The binder covers a mostly helical surface near the N-terminus of a DUF721 domain-containing protein from Bacteroidales, where aliphatic and aromatic side chains lie among charged ones. It is a 63-residue minibinder that meets this target with its second and third helices. All structures and effects on binding described here are computed, and none has been measured.

Target sequence: MKKTEAQSIGEIIHEVFRRAGMETNEAEHRALYLWGEIVGAGVNRLTTQRYVADGGVMHVYIASGPLKNDLRFMRSSLISQLNAAVGTNAIKDLIIH

Starting binder: MTEEQRDALIERILRELRREGGSEDSFIATLIRSGYALEAAGISLEDAREILFEVLDRVEENQ

Here is the predicted structure of the unmutated complex.
Amino acid sequence: MKKTEAQSIGEIIHEVFRRAGMETNEAEHRALYLWGEIVGAGVNRLTTQRYVADGGVMHVYIASGPLKNDLRFMRSSLISQLNAAVGTNAIKDLIIH
Amino acid sequence: MTEEQRDALIERILRELRREGGSEDSFIATLIRSGYALEAAGISLEDAREILFEVLDRVEENQ
């Protein structure tokens, strides 16, 4: 019996970009999108800018001083959650501004 | 989901892609957003797969 094993929308998205030959850029773009899912809508609304720089260094800009401090404390956990959600070790560092 | 509904979603995503320009970055960002939007709308994984791959096929045909 044949089974289709698409386990998540993220896996489907990855397959689309693998076929298109765009896997390298896709993982970083998914990490930027999934930031909001990981930190929640409130923090996501306060994230005013985000991008991934050379070497997988993700930058996020947060419009709240106390929130910045909380996110910096959780930095290693956030990197792990981002990479787990993306399914590859795309994010090497996270800088919270 | 009906074939008409699927075709309408495909055409909507293609319209978004044309509106966002032709860069690789905008294509990737738009298609990722569209995929998660389909999930949020309750579209099954099988239907979402068909929609996203058909969008890719259409883009590749027009290259």
């Amino acid at each position: 019996m044949k089974k289709t094993e698409a386990q998540s929308i993220g896996e489907i998205i990855h397959e689309v970009f693998r076929r298109a030959g765009m896997e390298t850029n896709e993982a970083e773009h998914r990490a930027l999108y999934l930031w909001g899912e990981i930190v929640g809508a409130g923090v996501n609304r306060l994230t005013t800018q985000r991008y991934v720089a050379d070497g997988g260094v993700m930058h996020v800009y947060i419009a709240s001083g106390p929130l910045k401090n909380d996110l910096r404390f959780m930095r290693s956990s956030l990197i792990s959650q981002l990479n787990a959600a993306v399914g590859t070790n795309a994010i090497k560092d996270l800088i919270i501004h | 989901m009906t074939e008409e509904q699927r075709d309408a979603l495909i055409e909507r995503i293609l319209r978004e892609l044309r509106r966002e320009g032709g860069s690789e970055d905008s294509f990737i960002a738009t298609l990722i957003r569209s995929g998660y939007a389909l999930e949020a709308a309750g579209i099954s994984l099988e239907d979402a797969r068909e929609i996203l791959f058909e969008v890719l096929d259409r883009v590749e045909e027009n290259q």

Each step mutates the running best, which at first is the starting binder.

Q: What does Ile28Met, in the binder's helix 2, do?

A: The modelled interface improves, and Met28 joins the running best. It keeps isoleucine's contacts with target Phe17, Met22 and His29 and exchanges Asn25 for Glu26, while binder Asp25 stops packing against target His29. A longer, unbranched chain may fit this partly nonpolar site more easily.

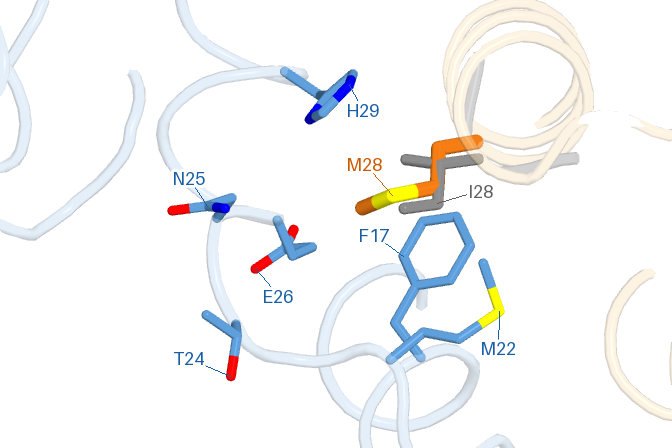
Ile28Met, with the old side chain gray, the new one orange, and target residues including Phe17, Met22, Glu26 and His29 blue. Here and below, any dashes link polar atoms that lie close in one sampled model; some don't hold up in repeat predictions, and the text doesn't count them.

Q: How does Arg33Leu, also in helix 2, fare?

A: The modelled interface deteriorates, so the binder keeps Arg33. Either side chain rests against the target's Tyr33, and the contacts do not explain the difference.

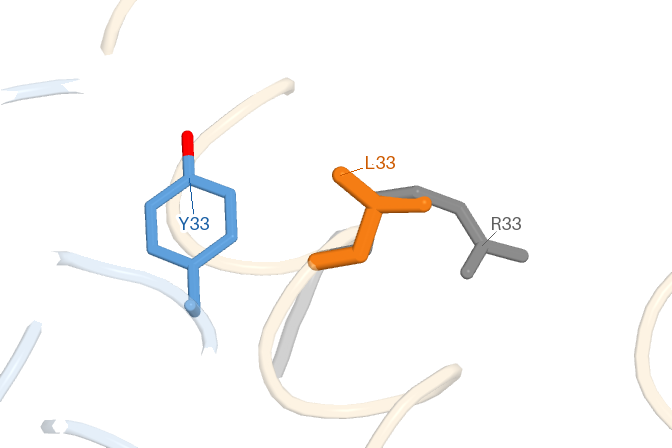
Arg33Leu beside target Tyr33.

Q: What follows from Phe53Leu/Leu56Ala in helix 3?

A: The pair makes the modelled interface deteriorate and is dropped. Leu53 holds target Val16 and Arg19 but loses Glu15. Ala56 only grazes target Val16, whereas leucine covered Val16, Arg19 and Ala20. Binder Asp57 and Glu60 also lose their salt bridges to target Arg19. Thinner packing probably outweighs contacts gained elsewhere, though this step cannot separate the mutations.

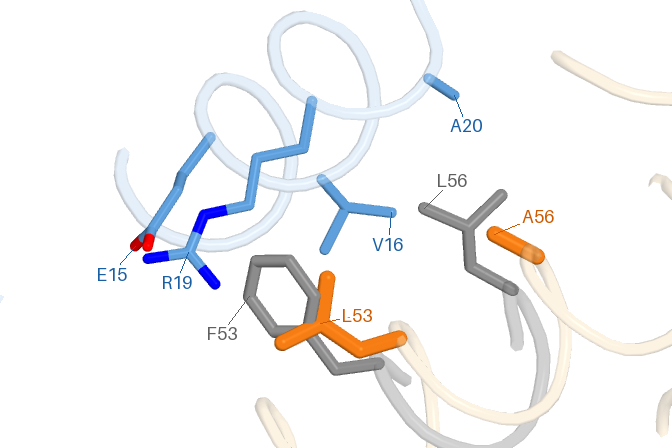
Phe53Leu/Leu56Ala with target Glu15, Val16, Arg19 and Ala20.

Q: Glu24Lys/Glu60Gln replaces an acid on each contacting helix. What happens?

A: The modelled interface holds steady, and the running best stands. Lys24 meets target Met22 as glutamate did, while Gln60 gives up the salt bridge to target Arg19 and just brushes Ala20. That bridge appears dispensable.

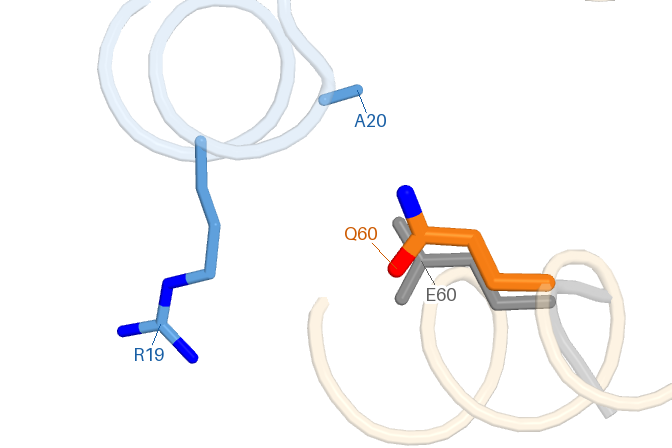
Glu60Gln near target Arg19 and Ala20.

Q: What is the effect of Leu56Gln/Glu60Trp in helix 3?

A: The modelled interface deteriorates, and neither is kept. Gln56 still touches target Val16 and Arg19, hydrogen-bonding to the latter, but loses Ala20. Trp60 trades its salt bridge for contact with target Ala20 and Met22, and binder Phe27 comes off target Phe17. A polar amide in a nonpolar spot, a bulky ring displacing Phe27, or both could be responsible.

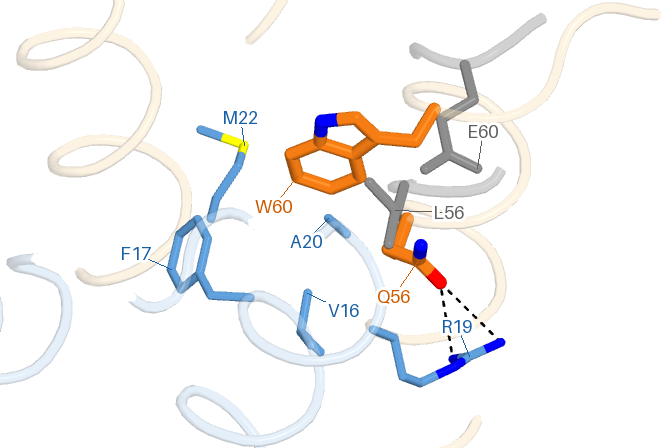
Leu56Gln/Glu60Trp among target Val16, Phe17, Arg19, Ala20 and Met22.

Q: Does Arg49His, in helix 3, make a difference?

A: The modelled interface is essentially unchanged, and Arg49 stays. Histidine preserves the contact with target Ile12 but not the salt bridge to Glu15, suggesting that this charge pair adds little.

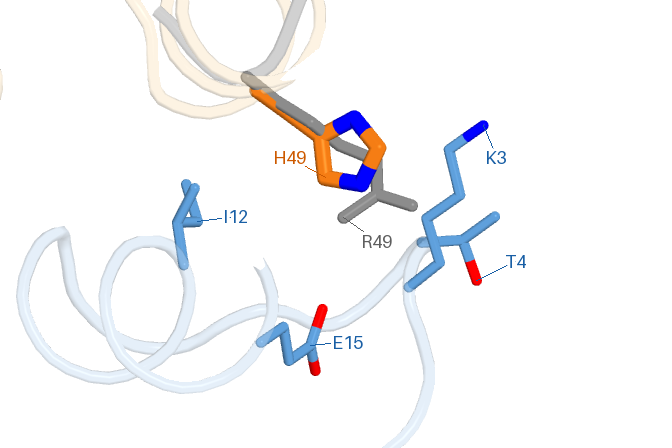
Arg49His with target Ile12 and Glu15.

Q: What comes of Met28His, back in helix 2?

A: With histidine the modelled interface deteriorates, so Met28 remains. The ring touches the same target residues, Phe17, Met22, Glu26 and His29, and adds a hydrogen bond to the Met22 backbone. That bond may not repay the cost of burying a rigid, polar group.

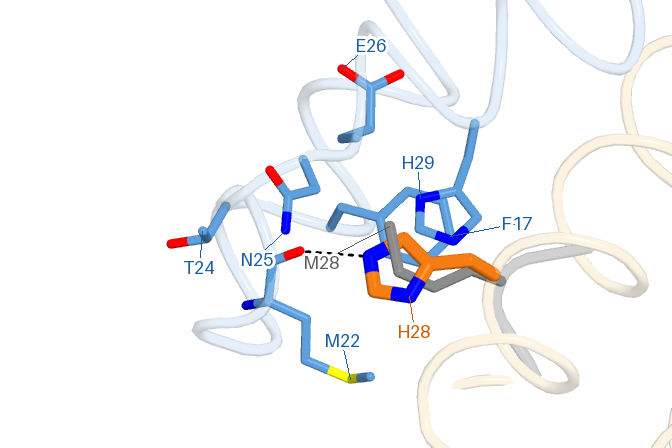
Met28His amid target Phe17, Met22, Glu26 and His29.

Q: How does the design respond to Leu52Trp in helix 3?

A: The modelled interface deteriorates sharply, and the mutation is discarded. Leucine only skims target Ile9, Ile12, Ile13 and Val16. Tryptophan presses against them all, but binder Phe27 loses target Phe17. The large indole plausibly wedges the surfaces apart, so added contact need not mean better fit.

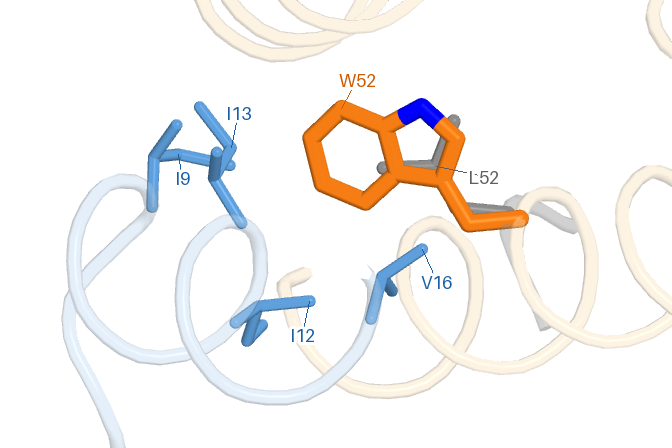
Leu52Trp facing target Ile9, Ile12, Ile13 and Val16.

Q: What about Glu24Lys/Phe53Leu, spanning helices 2 and 3?

A: The modelled interface stays about level, so the running best is retained. Lys24 still meets target Met22, and Leu53 keeps target Val16 and Arg19 while losing Glu15. Binder Glu60 loses its salt bridge too. Leucine seems adequate at position 53, which points to Leu56Ala as the likelier trouble in the earlier pair.

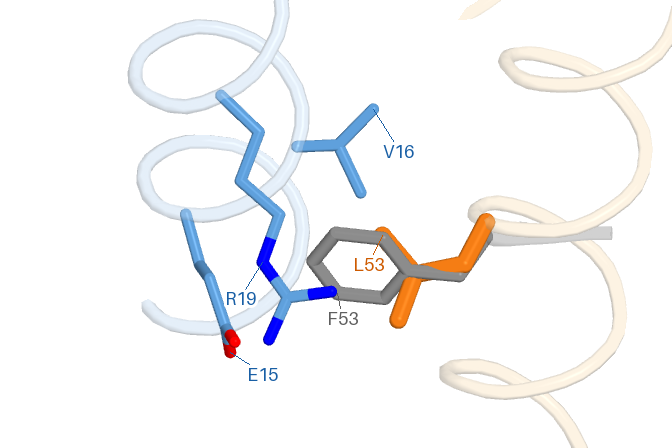
Phe53Leu against target Glu15, Val16 and Arg19.

Q: Where does Glu24Met/Arg49Lys, on the same two helices, lead?

A: It leads to a deterioration of the modelled interface and is set aside. Met24 keeps the contact with target Met22. Lys49 stays on target Ile12 but swaps the Glu15 salt bridge for a hydrogen bond to Gln7, and binder Tyr36 stops packing against target Arg30. Since Arg49His shed the same bridge harmlessly, that loss is an unconvincing explanation, and neither mutation can be singled out.

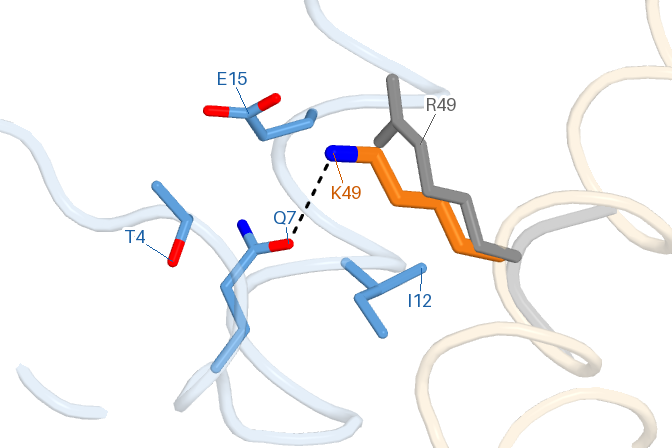
Arg49Lys with target Gln7, Ile12 and Glu15.

Q: Tyr36His/Phe53Ile changes an aromatic residue on each of these helices. What is the result?

A: The modelled interface deteriorates, and the original rings stay. His36 retains target Ile9 and Tyr33 but lacks tyrosine's reach to Ile13, Arg30 and Leu34. Ile53 loses target Glu15 and scarcely reaches Val16 and Arg19, and binder Glu60's salt bridge disappears. Both positions give up packing, so either may contribute.

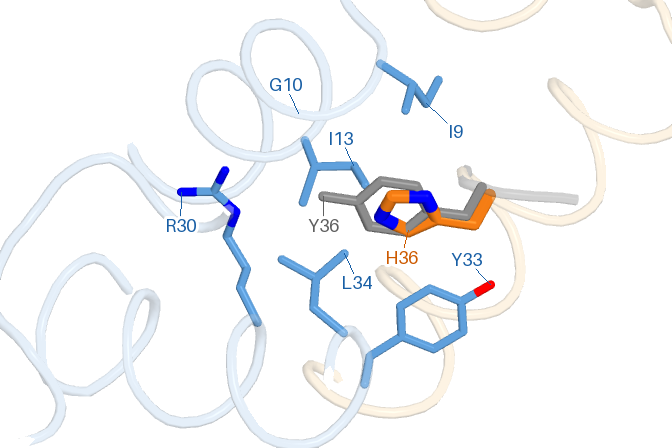
Tyr36His among target Ile9, Ile13, Arg30, Tyr33 and Leu34.

Q: What does Glu24Asp do in helix 2?

A: It leaves the modelled interface much as it was and is not adopted. Aspartate touches target Met22 just as glutamate, lysine and methionine do, so this contact seems undemanding.

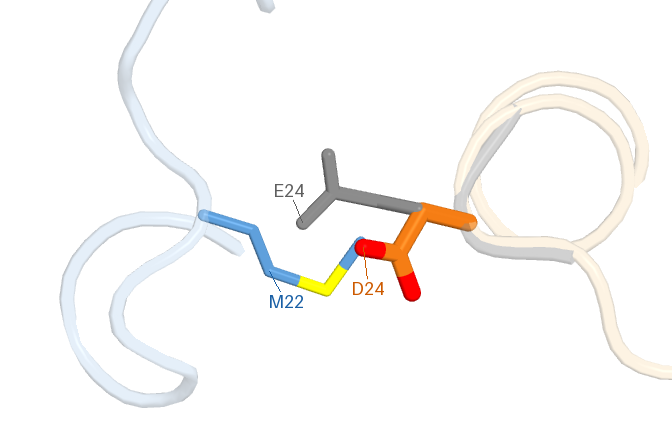
Glu24Asp beside target Met22.

Q: How does Phe27Met, in helix 2, turn out?

A: The modelled interface deteriorates, and Phe27 is retained. Phenylalanine lies against target Phe17 and Met22, whereas methionine reaches only Met22. The lost contact between aromatic rings is the likely cost.

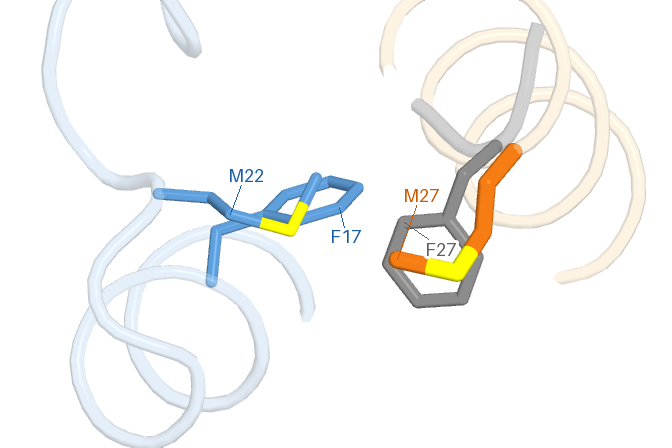
Phe27Met with target Phe17 and Met22.

Q: And Phe27Leu at the same position?

A: Again the modelled interface deteriorates, leaving the running best as it was. Leucine likewise keeps target Met22 and loses Phe17. Being hydrophobic is apparently not enough here without the ring's size and shape.

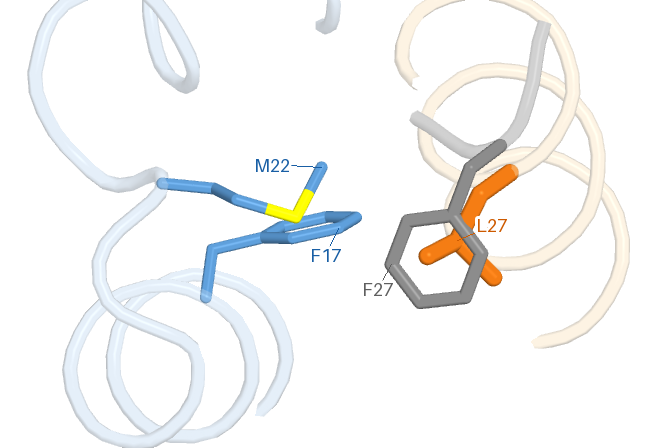
Phe27Leu with target Phe17 and Met22.

Q: What happens with Leu31Pro/Arg33Lys, both in helix 2?

A: The modelled interface deteriorates severely, and the pair is rejected. Leu31 lay against target Phe17, but proline makes no lasting contact, and binder Phe27 loses Phe17 as well. Lys33 preserves the contact with target Tyr33. Proline lacks the backbone NH needed for helical hydrogen bonding and is the natural suspect, although it is not tested alone and Arg33Leu shows that position 33 can matter.

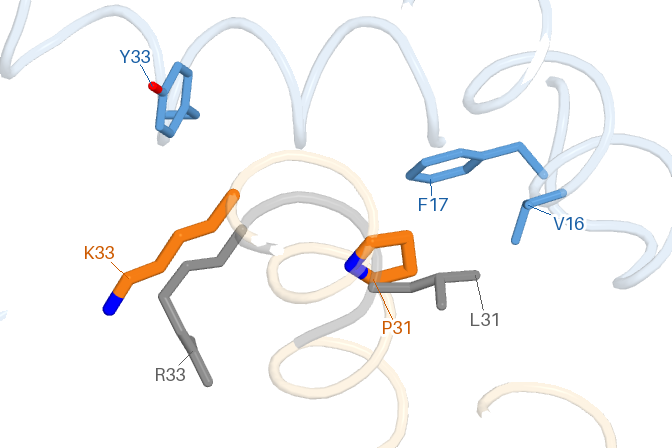
Leu31Pro/Arg33Lys near target Val16, Phe17 and Tyr33.

Q: What does Leu56Ala do on its own in helix 3?

A: The modelled interface deteriorates, so Leu56 stays. Alanine loses target Arg19 and Ala20 and hardly reaches Val16, and binder Glu60's salt bridge goes. Other steps lose that bridge without harm, so leucine's packing is probably what counts.

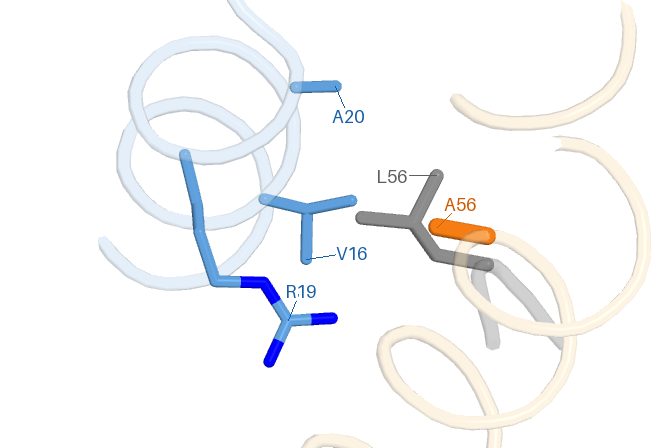
Leu56Ala opposite target Val16, Arg19 and Ala20.

Q: How does the neighbouring mutation Asp57Thr fare?

A: There is no appreciable change in the modelled interface, and Asp57 remains. A hydrogen bond to target Arg19 replaces the salt bridge, so a negative charge seems unnecessary here.

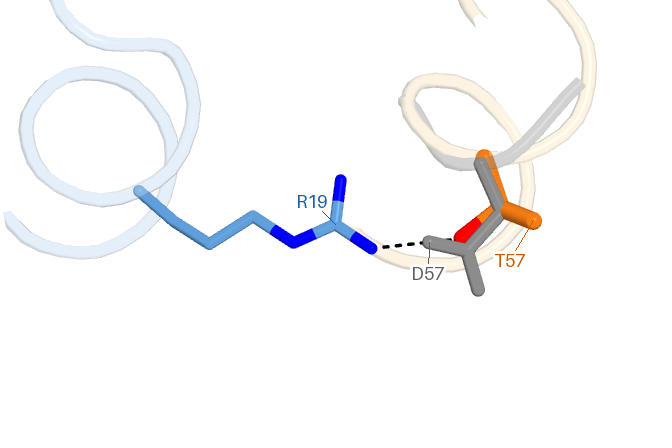
Asp57Thr beside target Arg19.

Q: What comes of Glu39Asp/Leu52Met, in helices 2 and 3?

A: The modelled interface improves, and both mutations enter the running best. Asp39 touches target Ile9 as glutamate did. Met52 settles against target Ile13, where leucine only skimmed Ile9, Ile12, Ile13 and Val16. Flexible methionine may fill the gap without tryptophan's bulk, but neither mutation is tested alone, so the credit belongs to the pair.

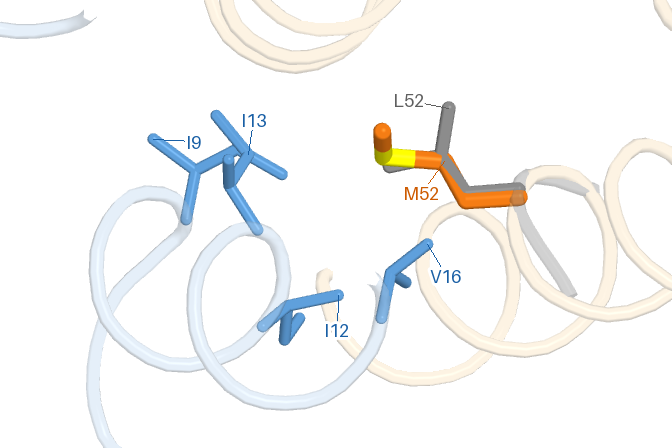
Leu52Met facing target Ile9, Ile12, Ile13 and Val16.

The best design overall is Ile28Met/Glu39Asp/Leu52Met, whose modelled interface is greatly improved over the start and is predicted with confidence.

Final binder: MTEEQRDALIERILRELRREGGSEDSFMATLIRSGYALDAAGISLEDAREIMFEVLDRVEENQ

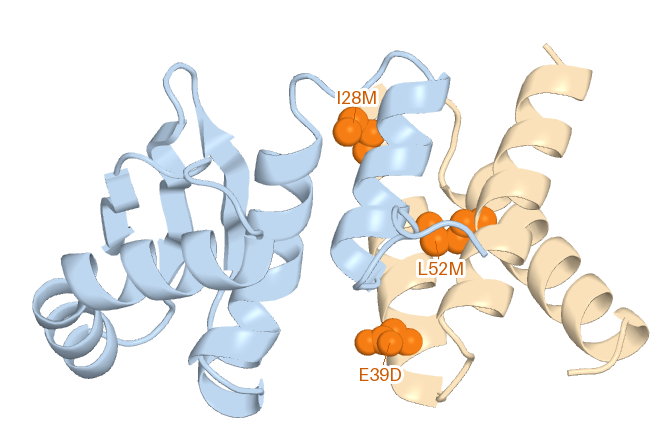
The whole final complex, with the target pale blue, the binder pale orange and the side chains that differ from the start as orange spheres.

Against this target, the predictions favor well-fitted nonpolar packing from both helices. On binder helix 2, that means an aromatic Phe27, a flexible Met28, and Leu31 and Ile32 gathered around target Phe17. Binder Tyr36 spans target Ile9, Ile13, Arg30, Tyr33 and Leu34, and arginine is preferred to leucine at binder position 33. On helix 3, they favor Leu56 and a phenylalanine or leucine at position 53 over target Val16 and Arg19. Binder Met52 against target Ile13 is favored together with Asp39 on helix 2.

Binder position 24 appears to accept either charge, and the salt bridges from positions 49, 57 and 60 each seem dispensable. The predictions argue against aliphatic replacements at 27, histidine at 28, tryptophan at 52 and alanine at 56, and probably against proline within helix 2. Any change that pulls binder Phe27 off target Phe17 is best avoided, since the modelled interface deteriorates in every step where that happens.